Mutating a minibinder against general stress protein 26

The target was a putative bacterial stress protein, general stress protein 26, from the Terrabacteria group. Its binding site combined strands and loops with a helical surface, where aromatic and aliphatic side chains lay among arginines and lysines.

The target sequence, possibly a single domain of the protein: MLGVEIMTAQRVTWDVVLNHLRKRNFAVISTSDEAGTPHSAGVNYGVSGAGPEVVLYVMTRRHLRKARNVAQNPAVSLVVPLTRRLLWSLPPPTIQLNGQAEIVDWTDEDGTDVFEGFWIGRRILKAYQEFHRRGETRICFLKVTPDPVINTYMVGSSIWKLRTRMESGAAKVVNPRGRR

The starting binder, 70 residues long: MDKEIEKEFKELAKSEEGFTEETKDDLYAFLQAFLDDNDDDDDEESERFLRFFLKDLKEFFEKRKKKKKR

All structures and effects on binding described here were computed, not measured in an experiment. Each candidate was made from the current lead, the best design up to that point, and compared with it.

1. S46Q changed a serine in the binder's third helix that hydrogen-bonded to target R61. In predicted binding, the variant outperformed the starting design and became the current lead. Q46 itself made no lasting contact. Binder D40 gained a salt bridge to target R68, while binder D43 lost its hydrogen bond to target H63, so the benefit may have come indirectly, through the neighboring acidic loop.

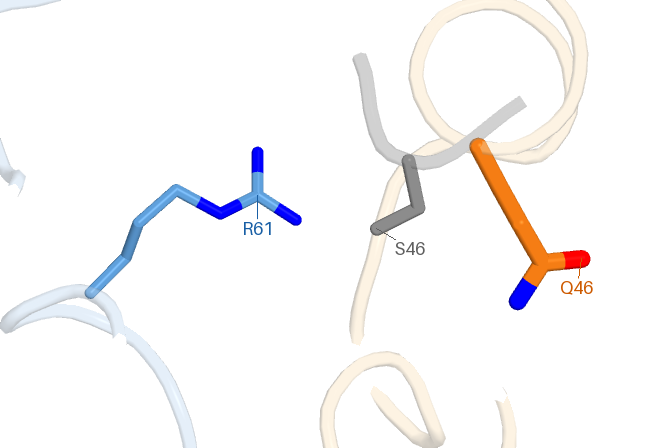
S46Q beside target R61, with the old side chain in gray, the new one in orange and target residues in blue. Each close-up shows one of several predicted models, with close polar atoms joined by dashes; a bond that most other predictions lack is treated as absent in the text.

2. D36E lengthened an aspartate in the binder's second helix that rested against target A41 and hydrogen-bonded to the backbone of G42. Modelled engagement of the target persisted essentially unchanged, and the mutation was not kept. Glutamate made the same backbone bond without touching A41, suggesting that either acid could supply the interaction that mattered.

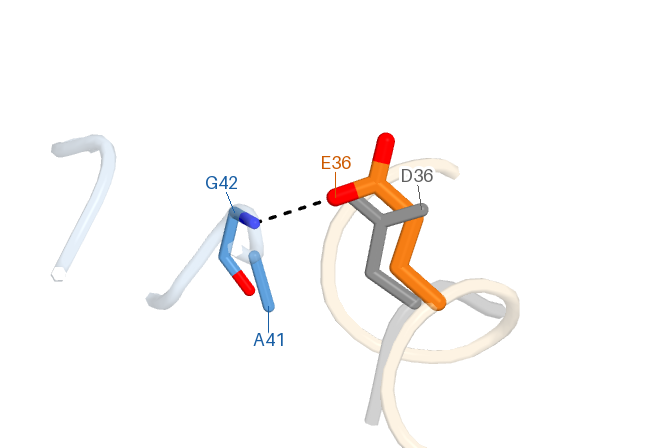
D36E with target A41 and G42.

3. R48H replaced an arginine in the binder's third helix that leaned on target F131. The prediction: no real change in binding, so the current lead stayed. Histidine instead touched and hydrogen-bonded to target R134, apparently trading one contact for another of similar worth.

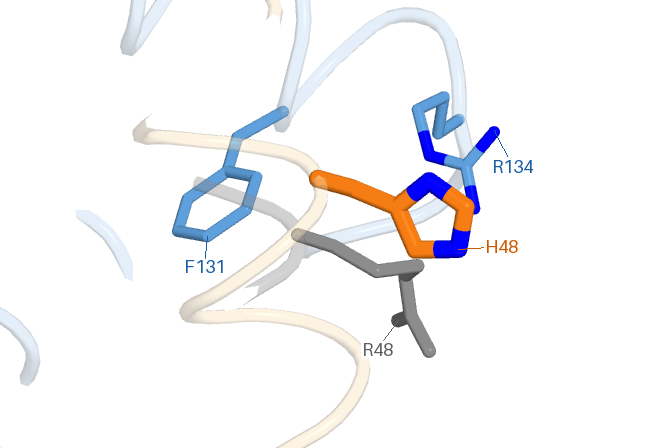
R48H with target F131 and R134.

4. F52I swapped a ring for a branched aliphatic side chain where the binder's third helix met target A127, E130 and F131. Under F52I, predicted binding was better, and the mutation joined S46Q in the current lead. Isoleucine kept those partners and added target R134, while binder F53 moved from target I120 to A127. The smaller side chain probably let the helices nest more comfortably.

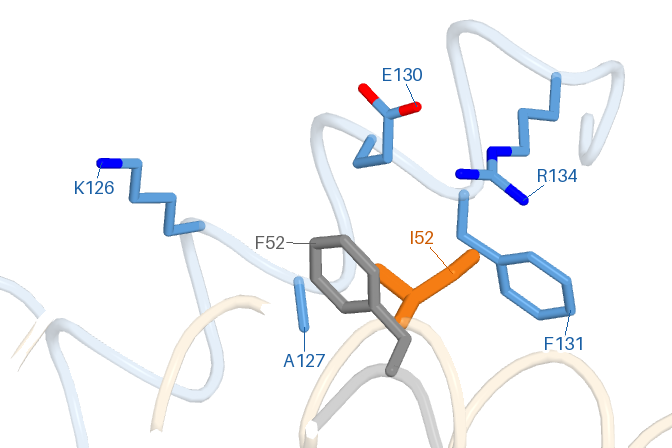
F52I among target K126, A127, E130, F131 and R134.

5. A33Q enlarged an alanine in the binder's second helix that sat against target F26, G42 and V43. In summary, the mutation was a predicted setback and was dropped. Glutamine only grazed target G42, V43, M59 and K66, and binder D40 lost its salt bridge to target R68. In this lead, the longer polar side chain seemed unable to settle against the strands.

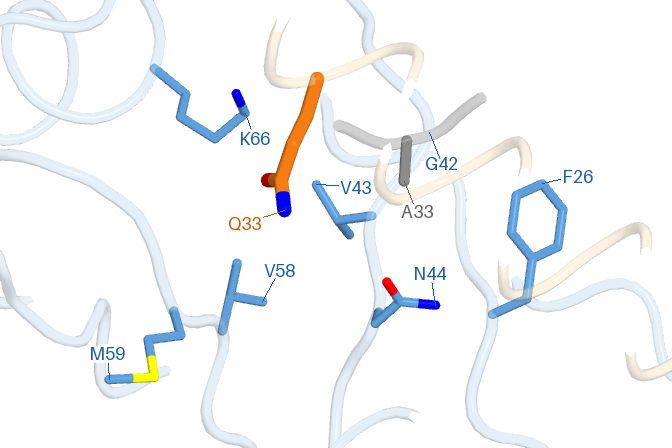
A33Q near target F26, G42, V43, M59 and K66.

6. D26Q+A33Q paired that same replacement of A33 with another in the binder's second helix, where D26 formed a salt bridge to target R84 and both touched and hydrogen-bonded to W119. The binder's modelled grip was thereby greatly loosened. Q26 kept W119 and reached target N25 and I120 but gave up the salt bridge, while Q33 met target V43 and the backbone of N44. The drop exceeded that for A33Q alone, suggesting a cost to losing the aspartate.

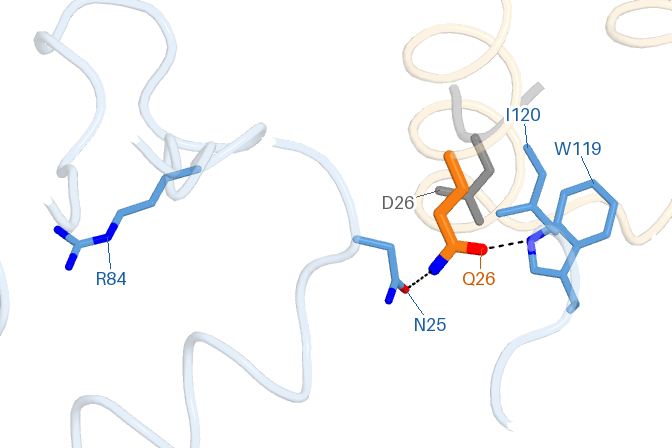
D26Q with target N25, R84, W119 and I120.

7. E45S removed a glutamate in the binder's third helix that formed salt bridges to target R61 and R138 but lay near the similarly charged E136. The variant's predicted binding paralleled that of the current lead, which was retained. Serine hydrogen-bonded to R61, and relief from repulsion may have offset the lost attraction.

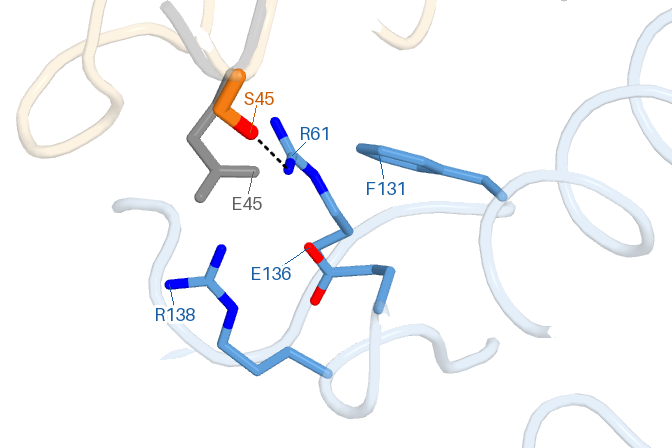
E45S with target R61, F131, E136 and R138.

8. F49L trimmed a phenylalanine in the binder's third helix that nestled against target A127, Y128 and F131. Computed engagement waned, and phenylalanine stayed. Leucine touched the same residues, so the contacts alone did not explain the loss. A broad ring plausibly fitted the target's aromatic side chains better.

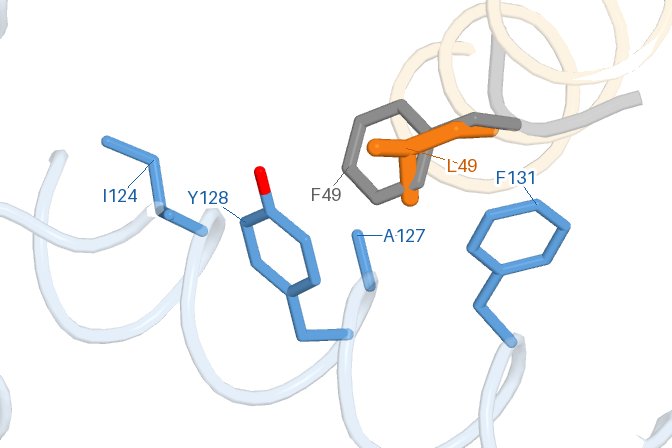
F49L facing target I124, A127, Y128 and F131.

9. I52L+L57Q changed the binder's third helix at I52, which touched target A127, E130, F131 and R134, and at L57, which lay against target W119 and R123. The prediction: a far worse binder. The candidate could not be placed reliably on the target, leaving no new contacts to interpret. A polar amide may have been a poor substitute for leucine beside the tryptophan, but neither mutation was tried alone.

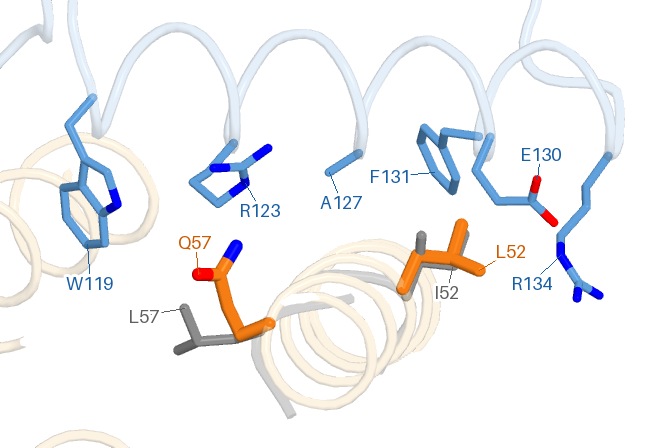
I52L+L57Q with target W119, R123, A127, E130, F131 and R134.

10. F30Q+F53M replaced binder F30, which touched target N44, I120 and I124 from the second helix, and binder F53, which touched target R123, I124 and A127 from the third. Under this pair, predicted binding was far worse. The binder shifted, with Q30 meeting target N25 and I120 and bonding through its backbone to N44, while M53 kept the old partners. Binder D26 also lost its hydrogen bond to target W119. Poorer nonpolar coverage of the target's isoleucines was a possible cause, though the blame could not be divided.

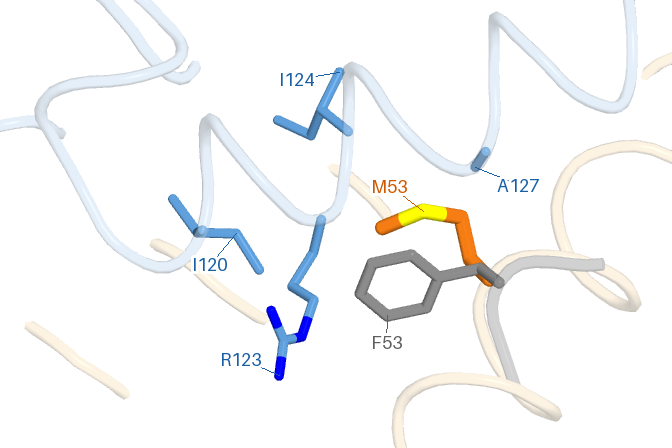
F53M with target I120, R123, I124 and A127.

11. A29N+F30V changed neighbors in the binder's second helix, where A29 touched target F26 and F30 touched target N44, I120 and I124. In summary, the pair was a predicted improvement, and both mutations entered the current lead. The new residues kept the same partners. Nearby, binder D26 gained a hydrogen bond to target N25, and binder L27 and F34 reached target W119 and I124, respectively. A compact, still nonpolar valine may have let the helix reseat, but N29 could also have contributed.

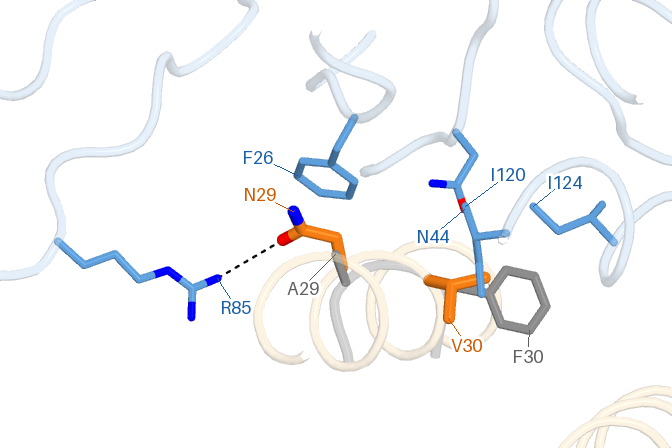
A29N+F30V with target F26, N44, R85, I120 and I124.

12. A33Q altered the new lead, in which binder A33 touched only target V43. The modelled grip stayed much as it was, and alanine was retained. This time glutamine rested on target G42 and V43 and hydrogen-bonded to the N44 side chain and the backbones of N44 and M59. A29N+F30V had apparently made glutamine tolerable, though losses elsewhere, including binder F34's contact with target I124, may have cancelled any gain.

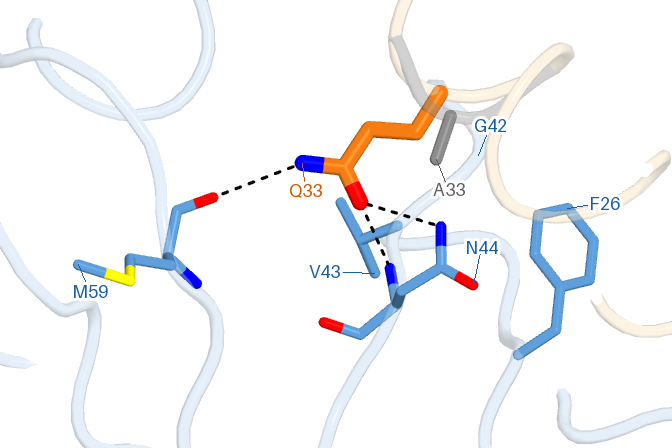
A33Q with target F26, G42, V43, N44 and M59.

13. D37Q neutralized a binder loop aspartate that hydrogen-bonded to target T60, lay against T60 and L64, and formed a salt bridge to K66. In predicted binding, the variant fell far short of the current lead. Glutamine merely brushed target G42, L64 and K66. This spot probably called for a short, negatively charged side chain able to engage the threonine and lysine together.

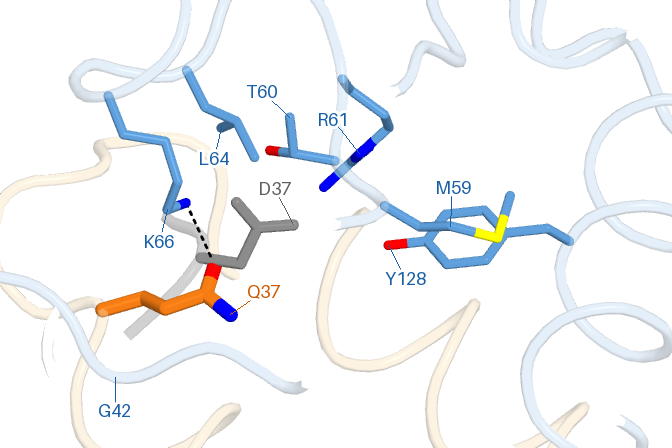
D37Q near target G42, T60, L64 and K66.

14. T23E+D26Q changed two residues in the binder's second helix that touched target W119, with D26 also hydrogen-bonding to W119 and target N25. Predicted engagement waned. Both new residues still met W119, and Q26 added a bond to the backbone of target I120 while losing the one to N25. Binder L27 came away from W119, and binder V30 from target N44 and I124, so looser packing along the helix may have been responsible.

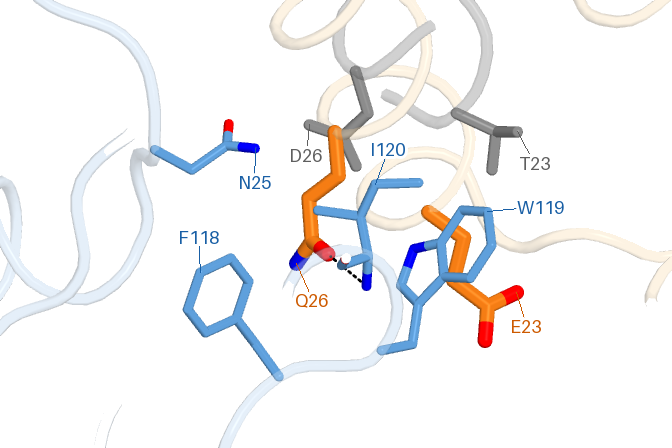
T23E+D26Q with target N25, F118, W119 and I120.

15. E45S returned on the updated lead, where binder E45 still paired with target R61 and R138 close to E136. The prediction: no appreciable change in binding, and glutamate stayed. Serine again hydrogen-bonded to R61. Binder D39 and D42 lost salt bridges while binder D25 gained one to target R84, suggesting that some charge pairs were readily exchanged.

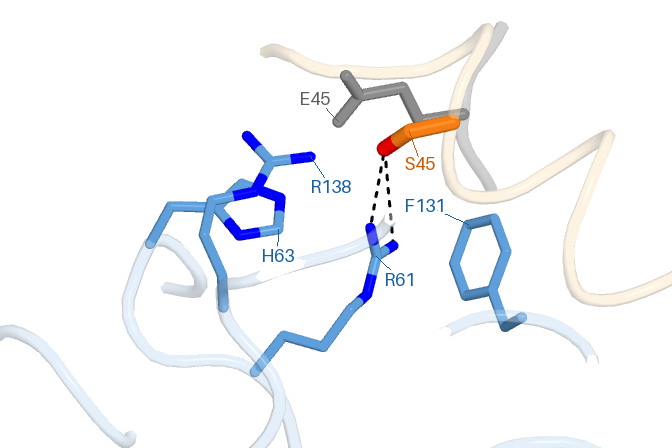
E45S with target R61, H63, F131 and R138.

16. E21G+D26Q replaced binder E21, a second-helix residue with no stable target contact, along with the aspartate bonded to target N25 and W119. Under these mutations, computed binding was worse. G21 only skimmed target R85, and Q26 retained just its hydrogen bond to W119. The lost aspartate contacts could have explained this, as could glycine's tendency to destabilize helices.

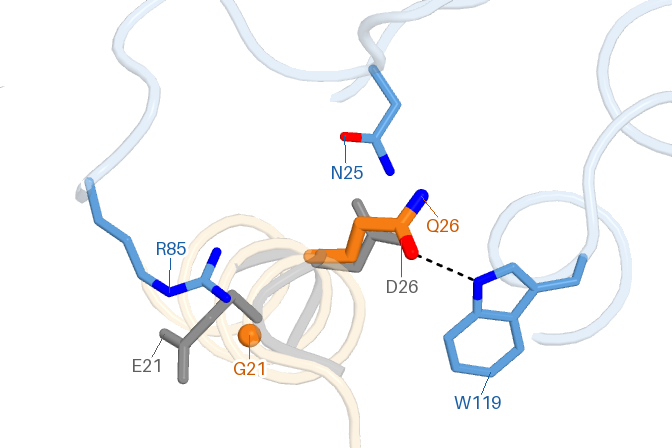
E21G+D26Q with target N25, R85 and W119.

17. T23E+K55E placed glutamates at binder T23, which touched target W119, and at binder K55, a third-helix residue without a regular target partner. In summary, the change was predicted to be neutral and was not kept. E23 still touched W119, and E55 remained unengaged. This tolerance hinted that D26Q had been the costlier half of T23E+D26Q.

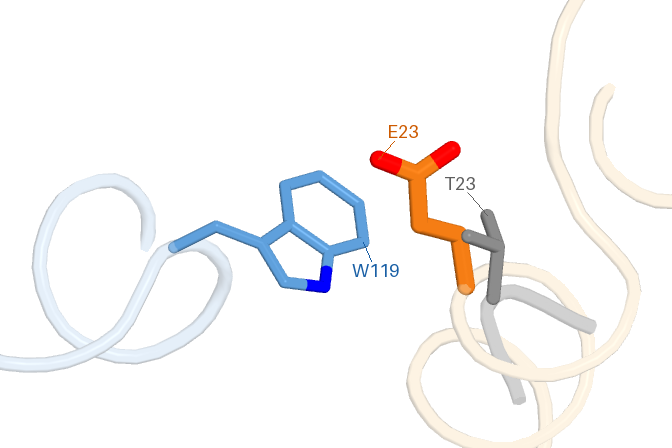
T23E beside target W119.

18. D26Q+D56L altered binder D26, bonded to target N25 and W119, and binder D56, which formed salt bridges from the third helix to target R123 and K126. The modelled grip was thereby loosened. Q26 made only glancing contact with target N25, W119 and I120, while L56 lay against target K126 and A127. Nonpolar contact may not have repaid the lost polar interactions, although the effect of D56L was not isolated.

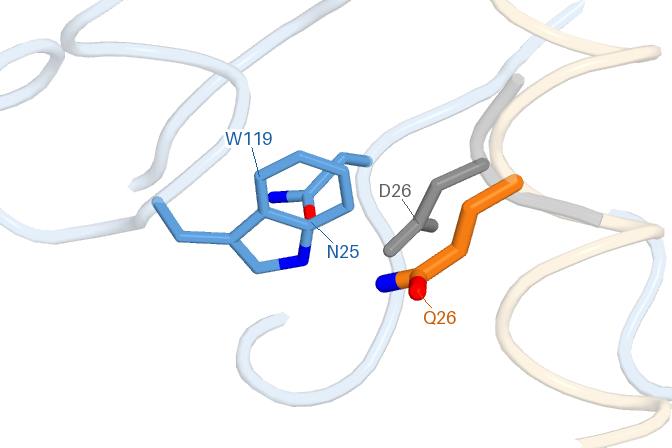
D26Q with target N25 and W119.

The best design overall was candidate 11, carrying A29N+F30V+S46Q+F52I. Its predicted binding was far better than that of the starting binder, and its interface was modelled with confidence.

The final sequence: MDKEIEKEFKELAKSEEGFTEETKDDLYNVLQAFLDDNDDDDDEEQERFLRIFLKDLKEFFEKRKKKKKR

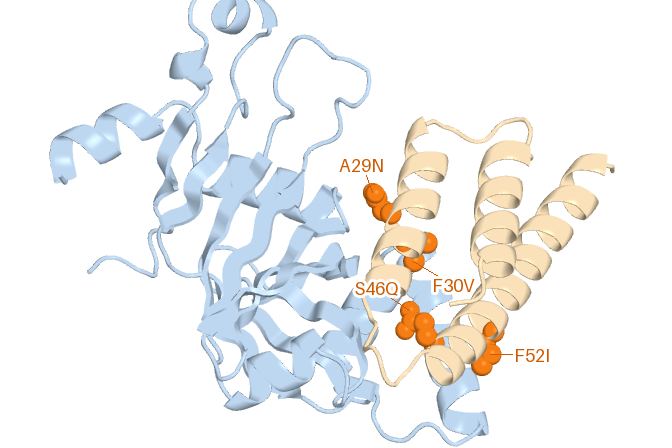
The final complex, with the target in pale blue, the binder in pale orange and side chains that differ from the start as orange spheres.

The predictions favored a nonpolar binder face along the target's helical surface from W119 to F131. Binder L27, L57, F60 and F61 gathered around target W119, while binder V30, F34 and F53 covered target I124. The preferred shape depended on the position: phenylalanine beat leucine at binder position 49, isoleucine beat phenylalanine at 52, and valine at 30 did well together with asparagine at 29. Alanine sufficed at 33, and glutamine helped at 46 without a lasting contact of its own.

Around that face, the predictions favored short acidic side chains, above all binder D37 against target T60 and K66, and probably binder D26 against target N25 and W119. Binder positions 36, 45 and 48 tolerated the replacements tried. The changes to avoid were D37Q, F49L and the pairs that put glutamine into the nonpolar face at 30 or 57. Every candidate carrying D26Q also lost predicted binding, although that mutation was never tried alone.